Client: Which surface of this Streptomyces Sel1 repeat family protein does my 85-residue minibinder cover?

Target: MRATARGRTGATTEGKGHDMQGWPIYLGLLLVISLWAGRQWLERRQVRQLIGEVTAEPPVPTPDRPEPVLRAAASRGEARAMLELGDLGLLGRDAPQALSWWTKALEAGDDLAAYRLADLHQILGDTEKASLHFRRAVEAGVPGAANDYAMFLIGQGDGAGHGQLLRAAEEGDALAMYNLAHLAAERGDLTESERWSRASAEAGHPGGAFSLGLLAHERGDLEVAETWYRRAAGAQHSDAMFNLGNLLRERGDLDGAKHWYGRAAAAGVAEAAENLVRLRRTSG

Starting binder: ESILLLIAIYKNVIRRLARELDELEADDDEPKFVEVRLPDGTTLRIQRVSPGSNTFRVTLTLPDGTSYEFYVAASGSIDISSIRR

This is the structural model for those sequences.
């Protein structure tokens, strides 16, 4: 019965008029912390569910612990509380505060802060600090850091980037496998692109399955193309839904084509909506 | 507010949503999603692309209704090639 999975709301207060019943009790004040009165949203998970049945708006993100609790823990040296305070600063659009708390978290031993620092410095254009923090995050084994460091190096034209991307893929990073496939395709190496597309698909990246569908389609292997498109579409790949619809239409399976065009249109593929209308007019 | 800072915010929020989705799916094979609204009115919706996958689909909807979809890793790494409007 819950309308959505929830974003947890923090120590904020809620307007009381929305607690209507004696059903599961959400107590206390619920409030999405807002910087100003008209911007806040209210909610504990169950109270949000009741309100959602009447007026559905998604909750705002909140910290795992209330900010005063985080500050107390940070004052006692807890690195993870420092990390979360930096995350709060970033959410409040205070980059200096985010950088300051993440630096303290890193000094206190939370290596996740290195990845945060690398990301923000990269975005701010401080490539020297970004590289420094990426290296630390990679050395600490922070998930995702190796792929992002590799793509950072590639974006800078640094020749070490491809080798770093290969290492990330060999360690099982599905996005790294897909990035290798994409880069191979860009340079025309379709054999390498197919190999990494298969690896990424097997590791669960829908783009890998979609790429294999495209390769099979170009070769005229329509049964193989359909298999891969169905796998990507089952993982909610909207372009695969569209291409599956096209393939089924070309084979005369018009009911199947209508189904997948409908799915692709619901996922935002405008051309699928046009094709669905066109198909309904000509086939009933 | 700089567009670059918004990118950092989205990435950091996405990491958190992926963790929340892991908690919701811990006991259950039913597909689930998590949705939040940022202070500027942008909404982010995240769901796992398939059971057990570390790849997620994110739908980002701006206050003006413009919507984007893309894949991310649990780390917040964005598959740039997957961005679709």
């Amino acid at each position: 019965m819950r309308a959505t999975a929830r974003g947890r709301t923090g120590a904020t207060t809620e307007g009381k008029g929305h607690d209507m019943q004696g059903w599961p009790i959400y107590l206390g004040l619920l409030l999405v912390i807002s910087l100003w009165a008209g911007r806040q949203w209210l909610e504990r998970r169950q109270v949000r569910q009741l309100i959602g049945e009447v007026t559905a708006e998604p909750p705002v993100p909140t910290p795992d612990r209330p900010e005063p609790v985080l500050r107390a823990a940070a004052s006692r040296g807890e690195a993870r509380a420092m990390l979360e305070l930096g995350d709060l600063g970033l959410l409040g659009r205070d980059a200096p505060q985010a950088l300051s708390w993440w630096t303290k978290a890193l000094e206190a031993g939370d290596d996740l802060a290195a990845y945060r620092l690398a990301d923000l410095h990269q975005i701010l254009g401080d490539t020297e600090k970004a590289s420094l923090h990426f290296r630390r995050a990679v050395e600490a084994g922070v998930p995702g850091a190796a792929n992002d460091y590799a793509m950072f190096l590639i974006g800078q034209g640094d020749g070490a980037g491809h080798g770093q991307l290969l290492r990330a893929a060999e360690e099982g990073d599905a996005l790294a496998m897909y990035n290798l496939a994409h880069l191979a395709a860009e340079r025309g190496d379709l054999t390498e692109s197919e190999r990494w597309s298969r690896a990424s698909a097997e590791a669960g990246h829908p783009g890998g399955a979609f790429s294999l569908g495209l390769l099979a389609h170009e070769r005229g292997d329509l049964e193989v193309a359909e298999t891969w498109y169905r796998r990507a579409a089952g993982a909610q790949h909207s372009d695969a839904m569209f291409n599956l619809g096209n393939l089924l239409r070309e084979r005369g399976d018009l009911d199947g084509a209508k189904h997948w065009y409908g799915r692709a249109a619901a996922a935002g593929v405008a051309e699928a909506a046009e094709n669905l209308v066109r198909l309904r007019r000509t086939s009933g | 507010e700089s567009i670059l800072l918004l990118i950092a915010i989205y990435k950091n929020v996405i990491r958190r949503l992926a963790r929340e989705l892991d908690e919701l799916e811990a006991d259950d094979d039913e597909p689930k999603f998590v949705e939040v609204r940022l202070p500027d009115g942008t909404t982010l919706r995240i769901q796992r692309v398939s059971p057990g996958s570390n790849t997620f689909r994110v739908t980002l909807t701006l206050p003006d209704g413009t919507s984007y979809e893309f894949y991310v890793a649990a780390s917040g790494s964005i598959d740039i090639s997957s961005i679709r409007r």

Consultant: It spans several helices, their connecting loops and a proline-rich stretch. The binder's helix lies against target Leu90, Arg93 and Asp119, while its strands reach target Pro61 and Pro206. All structures and outcomes here are computed, not measured.

Client: Should I expect phenylalanine in place of Thr55 to boost binding?

Consultant: No, expect about the same. On the binder's third strand, threonine rests against target Pro206. The ring also reaches target Ala174, Leu175, Gly204 and His205, but binder Ser53 loses its hydrogen bond to the Gly204 backbone, perhaps cancelling the benefit. Threonine stays.

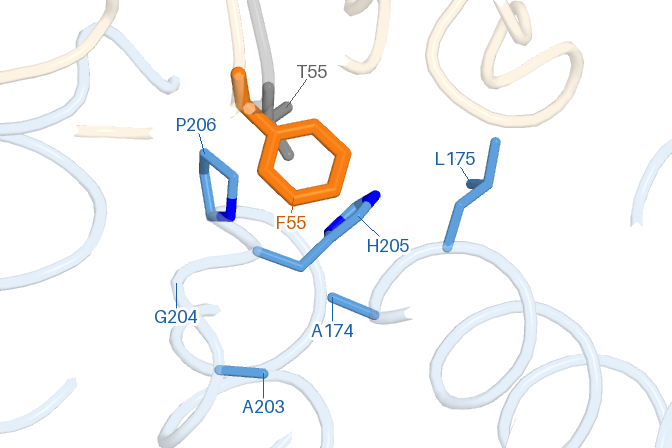
Phenylalanine (orange) in place of Thr55 (gray), with target residues including Leu175, His205 and Pro206 (blue). Only one of the repeated predictions is pictured each time, with dashes for its possible hydrogen bonds; only those that persist from model to model count as bonds in the text.

Client: What would tyrosine in place of Glu1, with methionine in place of Leu6, do to binding?

Consultant: Probably weaken it. At the binder's tip, a salt bridge to target Arg93 becomes a hydrogen bond and packing, while helix position 6 only grazes that arginine either way. Losing the charge pair may matter, but neither swap is isolated.

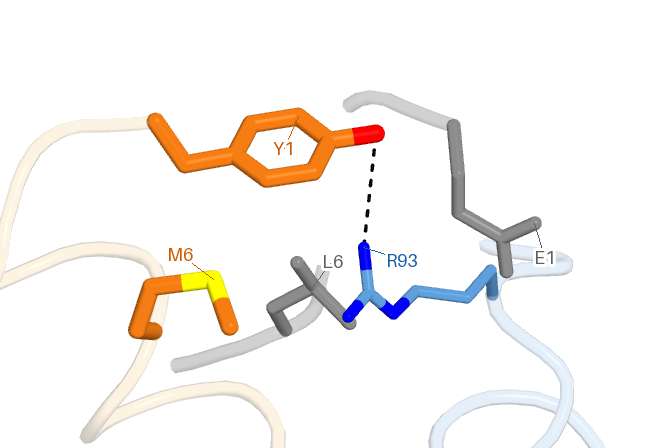
Tyrosine and methionine in place of Glu1 and Leu6, with target Arg93.

Client: Is asparagine in place of Ser75 a gain-of-affinity swap?

Consultant: No, predicted affinity falls. This loop serine sits against target Tyr115, whereas asparagine only skims Tyr115, Pro143 and Gly144 in a shifted pose. The spot may suit a smaller side chain.

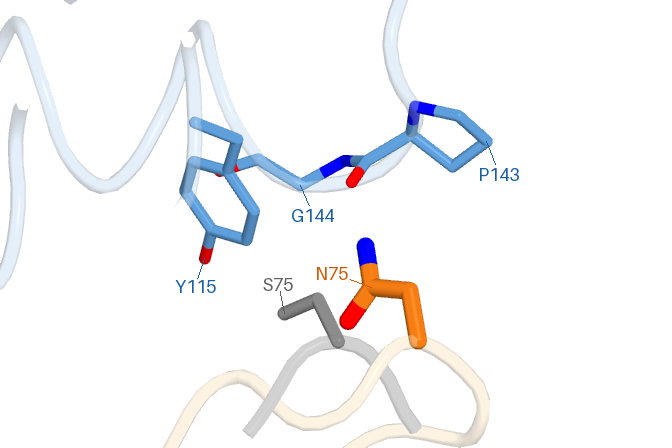
Asparagine in place of Ser75, with target Tyr115, Pro143 and Gly144.

Client: Does glutamine in place of Thr55 do anything to binding?

Consultant: Yes, it weakens predicted binding. Glutamine meets target His205 and Pro206, but binder Ser53 again loses its hydrogen bond. Plausibly it pays the same price as phenylalanine without the ring's broad packing to compensate.

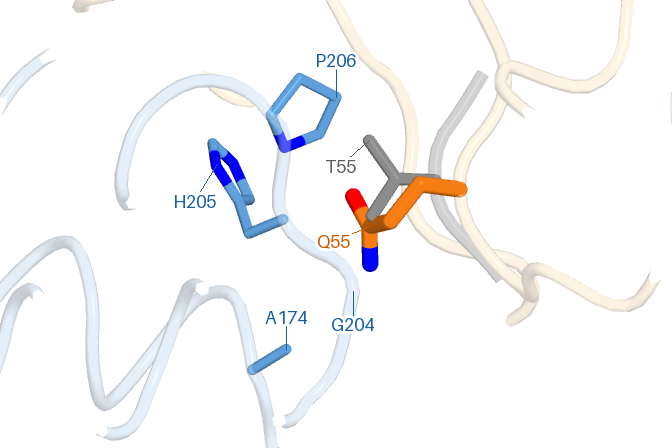
Glutamine in place of Thr55, with target Gly204, His205 and Pro206.

Client: How does binding shift, if at all, with methionine in place of Pro39 and glutamine in place of Ser77?

Consultant: It is predicted to shift downward. The binder sits differently, with loop position 39 leaving the edge of target Leu91 for Tyr178, His182, Ser211 and Leu214. On the fifth strand, serine's hydrogen bonds to target Tyr115 and Asp148 vanish. Either swap could be responsible.

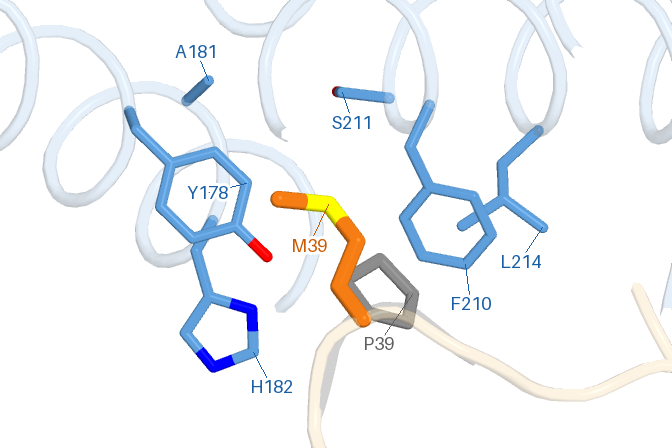
Methionine in place of Pro39, with target Tyr178, His182, Ser211 and Leu214.

Client: Should I expect a boost from valine in place of Ala8 and leucine in place of Ile78?

Consultant: Yes, stronger binding is predicted. Helix position 8 trades target Leu90 for Asp119 and Ile123, and binder Tyr10 gains a hydrogen bond to target Arg93. Strand position 78 only brushes target Leu175, before and after. Valine's extra bulk may seat the helix better, but the credit belongs to the pair. This candidate becomes the running best.

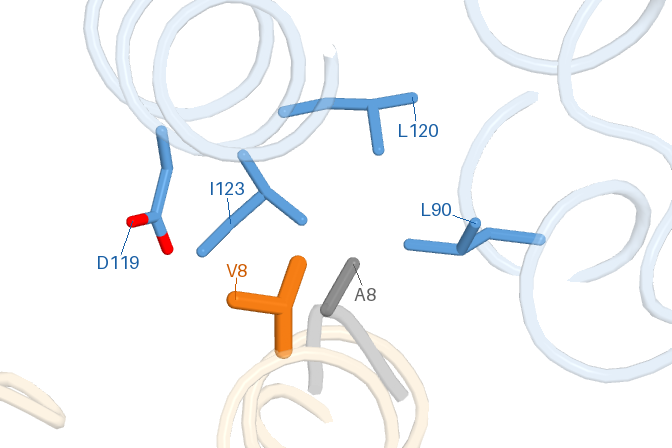
Valine in place of Ala8, with target Leu90, Asp119, Leu120 and Ile123.

Client: On that background, what would you expect from arginine in place of Thr55?

Consultant: Much weaker predicted binding. Threonine now lightly touches target Gly204, His205 and Pro206; with arginine, the binder cannot be placed reliably. A long, charged side chain may fit poorly here, though no contacts confirm that.

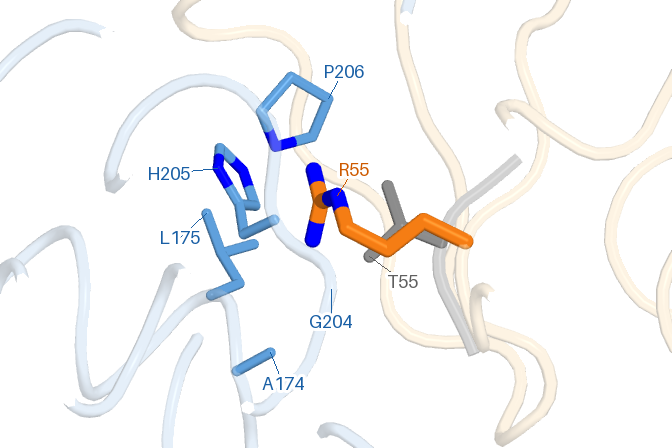
Arginine in place of Thr55, with target Gly204, His205 and Pro206.

Client: Does alanine in place of Leu38 gain affinity?

Consultant: No, modelled affinity drops sharply. This first-strand leucine lies against target Pro61. Alanine meets Pro59 instead, and the shifted binder loses Tyr10's contacts with target Leu91 and Arg93. Leucine's hydrophobic bulk may help position both strand and helix.

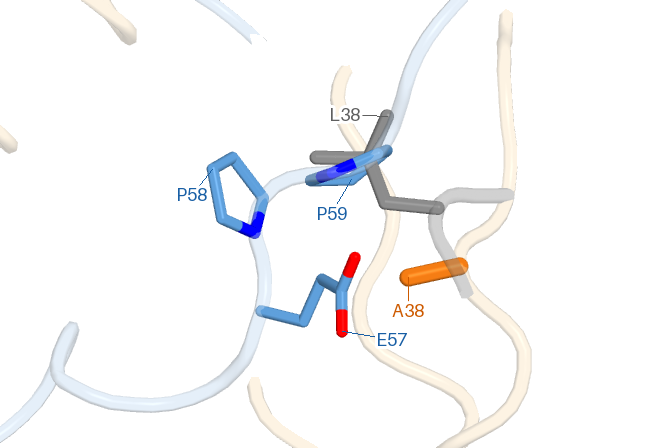
Alanine in place of Leu38, with target Glu57, Pro58 and Pro59.

Client: Do tyrosines in place of Arg16 and Glu35 affect binding at all?

Consultant: Yes, they are expected to weaken it greatly. The helix arginine hydrogen-bonds to target Thr62's backbone, touches Pro63 and pairs with Asp64; the strand glutamate rests on target Pro58. The candidate has no dependable placement. Tyrosine cannot replace that salt bridge, but either swap may contribute.

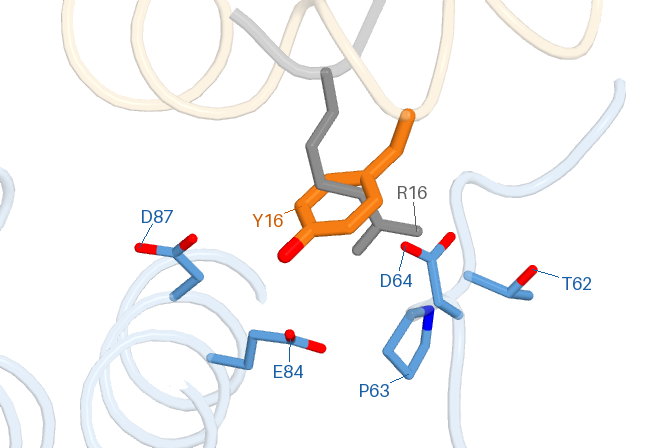
Tyrosine in place of Arg16, with target Thr62, Pro63 and Asp64.

Client: How, if at all, does binding move with lysines in place of Arg45 and Arg57?

Consultant: Predicted binding hardly moves. Second-strand position 45 has no lasting target contact either way. Third-strand position 57 stays against target Gln236 and adds a hydrogen bond to its backbone, without evident benefit. Both swaps preserve charge, and the running best stands.

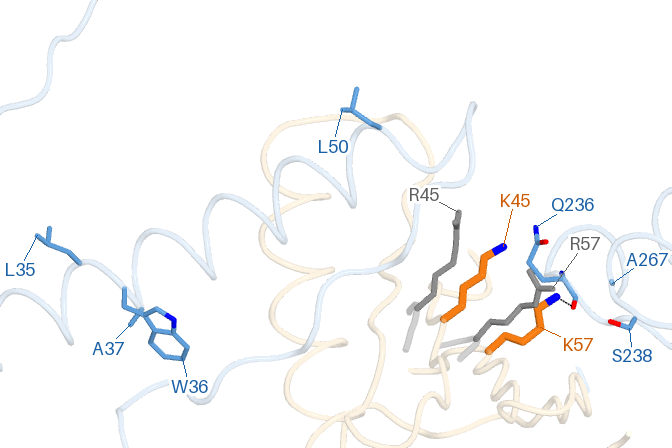
Lysines in place of Arg45 and Arg57, with target residues including Gln236 and Ser238.

Client: Should aspartate in place of Tyr10, with histidine in place of Arg45, boost binding?

Consultant: No, expect a steep decline. Tyrosine lies against target Leu91 and hydrogen-bonds to Arg93, and this candidate finds no trustworthy arrangement. Short aspartate may be unable to do both jobs, though histidine cannot be cleared of blame.

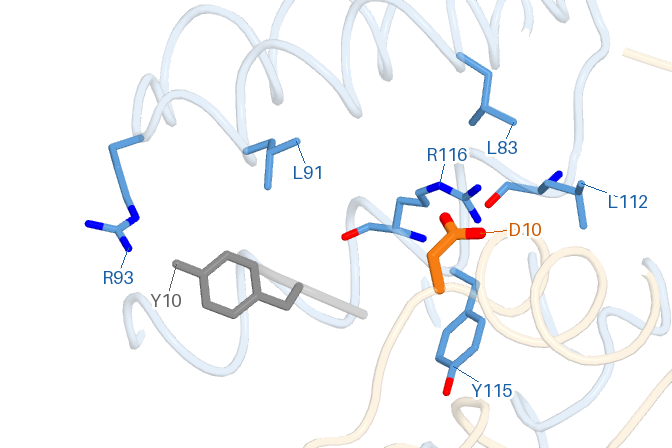
Aspartate in place of Tyr10, with target residues including Leu91 and Arg93.

Client: What would histidine in place of Tyr10 and glutamate in place of Arg16 do?

Consultant: Greatly weaken binding, by prediction. No reliable complex emerges. Histidine offers target Leu91 a smaller, more polar ring, and glutamate would put negative charge near target Asp64. Either could hurt.

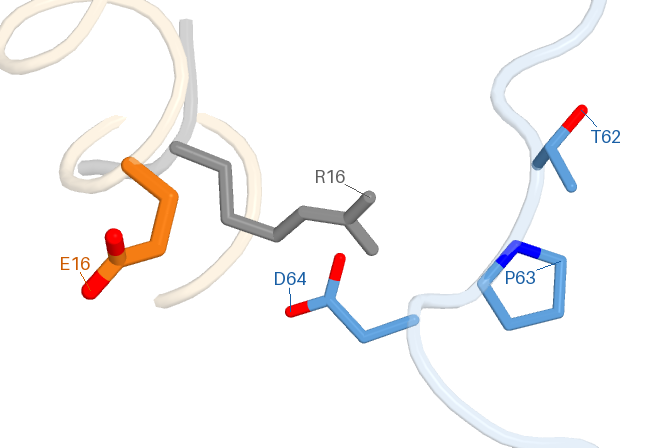
Glutamate in place of Arg16, with target Thr62, Pro63 and Asp64.

Client: Is phenylalanine in place of Arg57 a gain-of-affinity swap?

Consultant: Yes, predicted affinity improves. Both side chains lean on target Gln236, so the contacts alone don't explain it. Since lysine brings no gain in its paired swap, a flat, uncharged ring may suit this surface better. Phe57 joins Val8 and Leu78 in the running best.

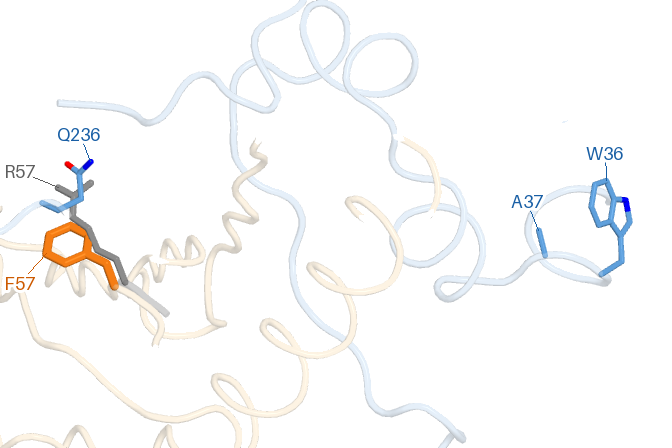
Phenylalanine in place of Arg57, with target Trp36, Ala37 and Gln236.

Client: Does tyrosine in place of Arg84 change binding at all?

Consultant: Yes, computed binding weakens severely. This loop arginine hydrogen-bonds to target Ser238 and forms a salt bridge with Asp239; tyrosine finds no stable partner. The binder shifts, and its Tyr10 loses target Leu91 and Arg93, suggesting that the arginine anchors the wider interface.

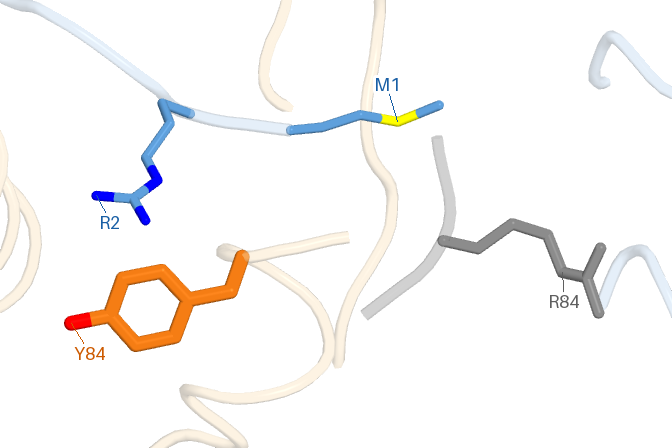
Tyrosine in place of Arg84, with target Met1 and Arg2.

Client: Which way, if any, does binding shift with tyrosine in place of Phe57 and proline in place of Tyr71?

Consultant: Far downward, in the prediction. Fourth-strand Tyr71 nestles against target Pro206 and His237 and hydrogen-bonds to the backbones of Ala235 and His237. No convincing placement remains. Proline lacks that aromatic ring and hydroxyl and tends to disrupt strands, but the swap facing target Gln236 may also contribute.

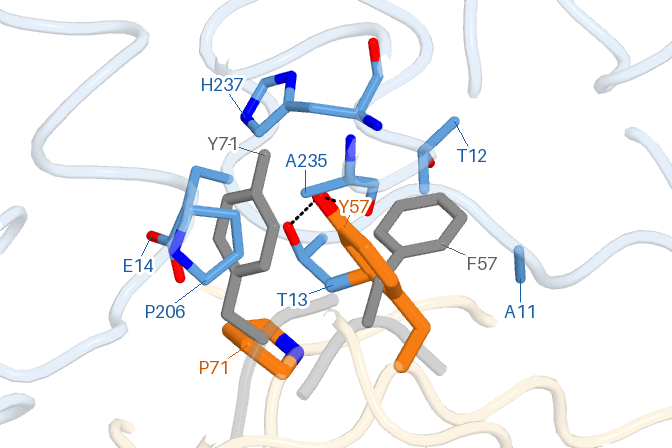
Proline and tyrosine in place of Tyr71 and Phe57, with target residues including Pro206, Ala235 and His237.

Client: Which design is best overall?

Consultant: The one carrying Val8, Leu78 and Phe57, predicted to bind far better than the start, with a confidently modelled interface: ESILLLIVIYKNVIRRLARELDELEADDDEPKFVEVRLPDGTTLRIQRVSPGSNTFFVTLTLPDGTSYEFYVAASGSLDISSIRR

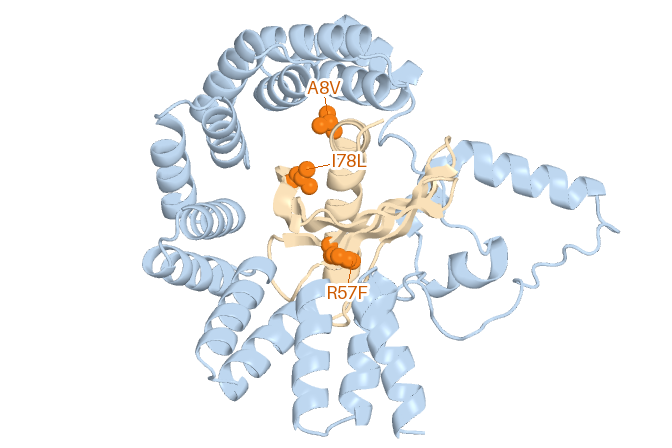
The final complex, with the target pale blue, the binder pale orange and the changed side chains as orange spheres.

Client: What does this target want from a binder?

Consultant: The predictions favor hydrophobic packing held between polar anchors. For packing, they favor Val8 against target Leu120 and Ile123, accompanied by binder Leu78, plus Leu38 on target Pro61 and Phe57 on target Gln236. For anchors, they favor Arg84 beside target Asp239 and a small serine at binder position 75. Paired swaps suggest, less firmly, keeping Glu1 and Tyr10 for target Arg93, Arg16 for target Thr62, Tyr71 for target His237, and Ser77 for target Tyr115 and Asp148.

At binder position 55, they tolerate threonine or phenylalanine but disfavor long, polar glutamine and especially arginine. They also argue against trimming binder Leu38 to alanine or trading its salt-bridging residues for tyrosine.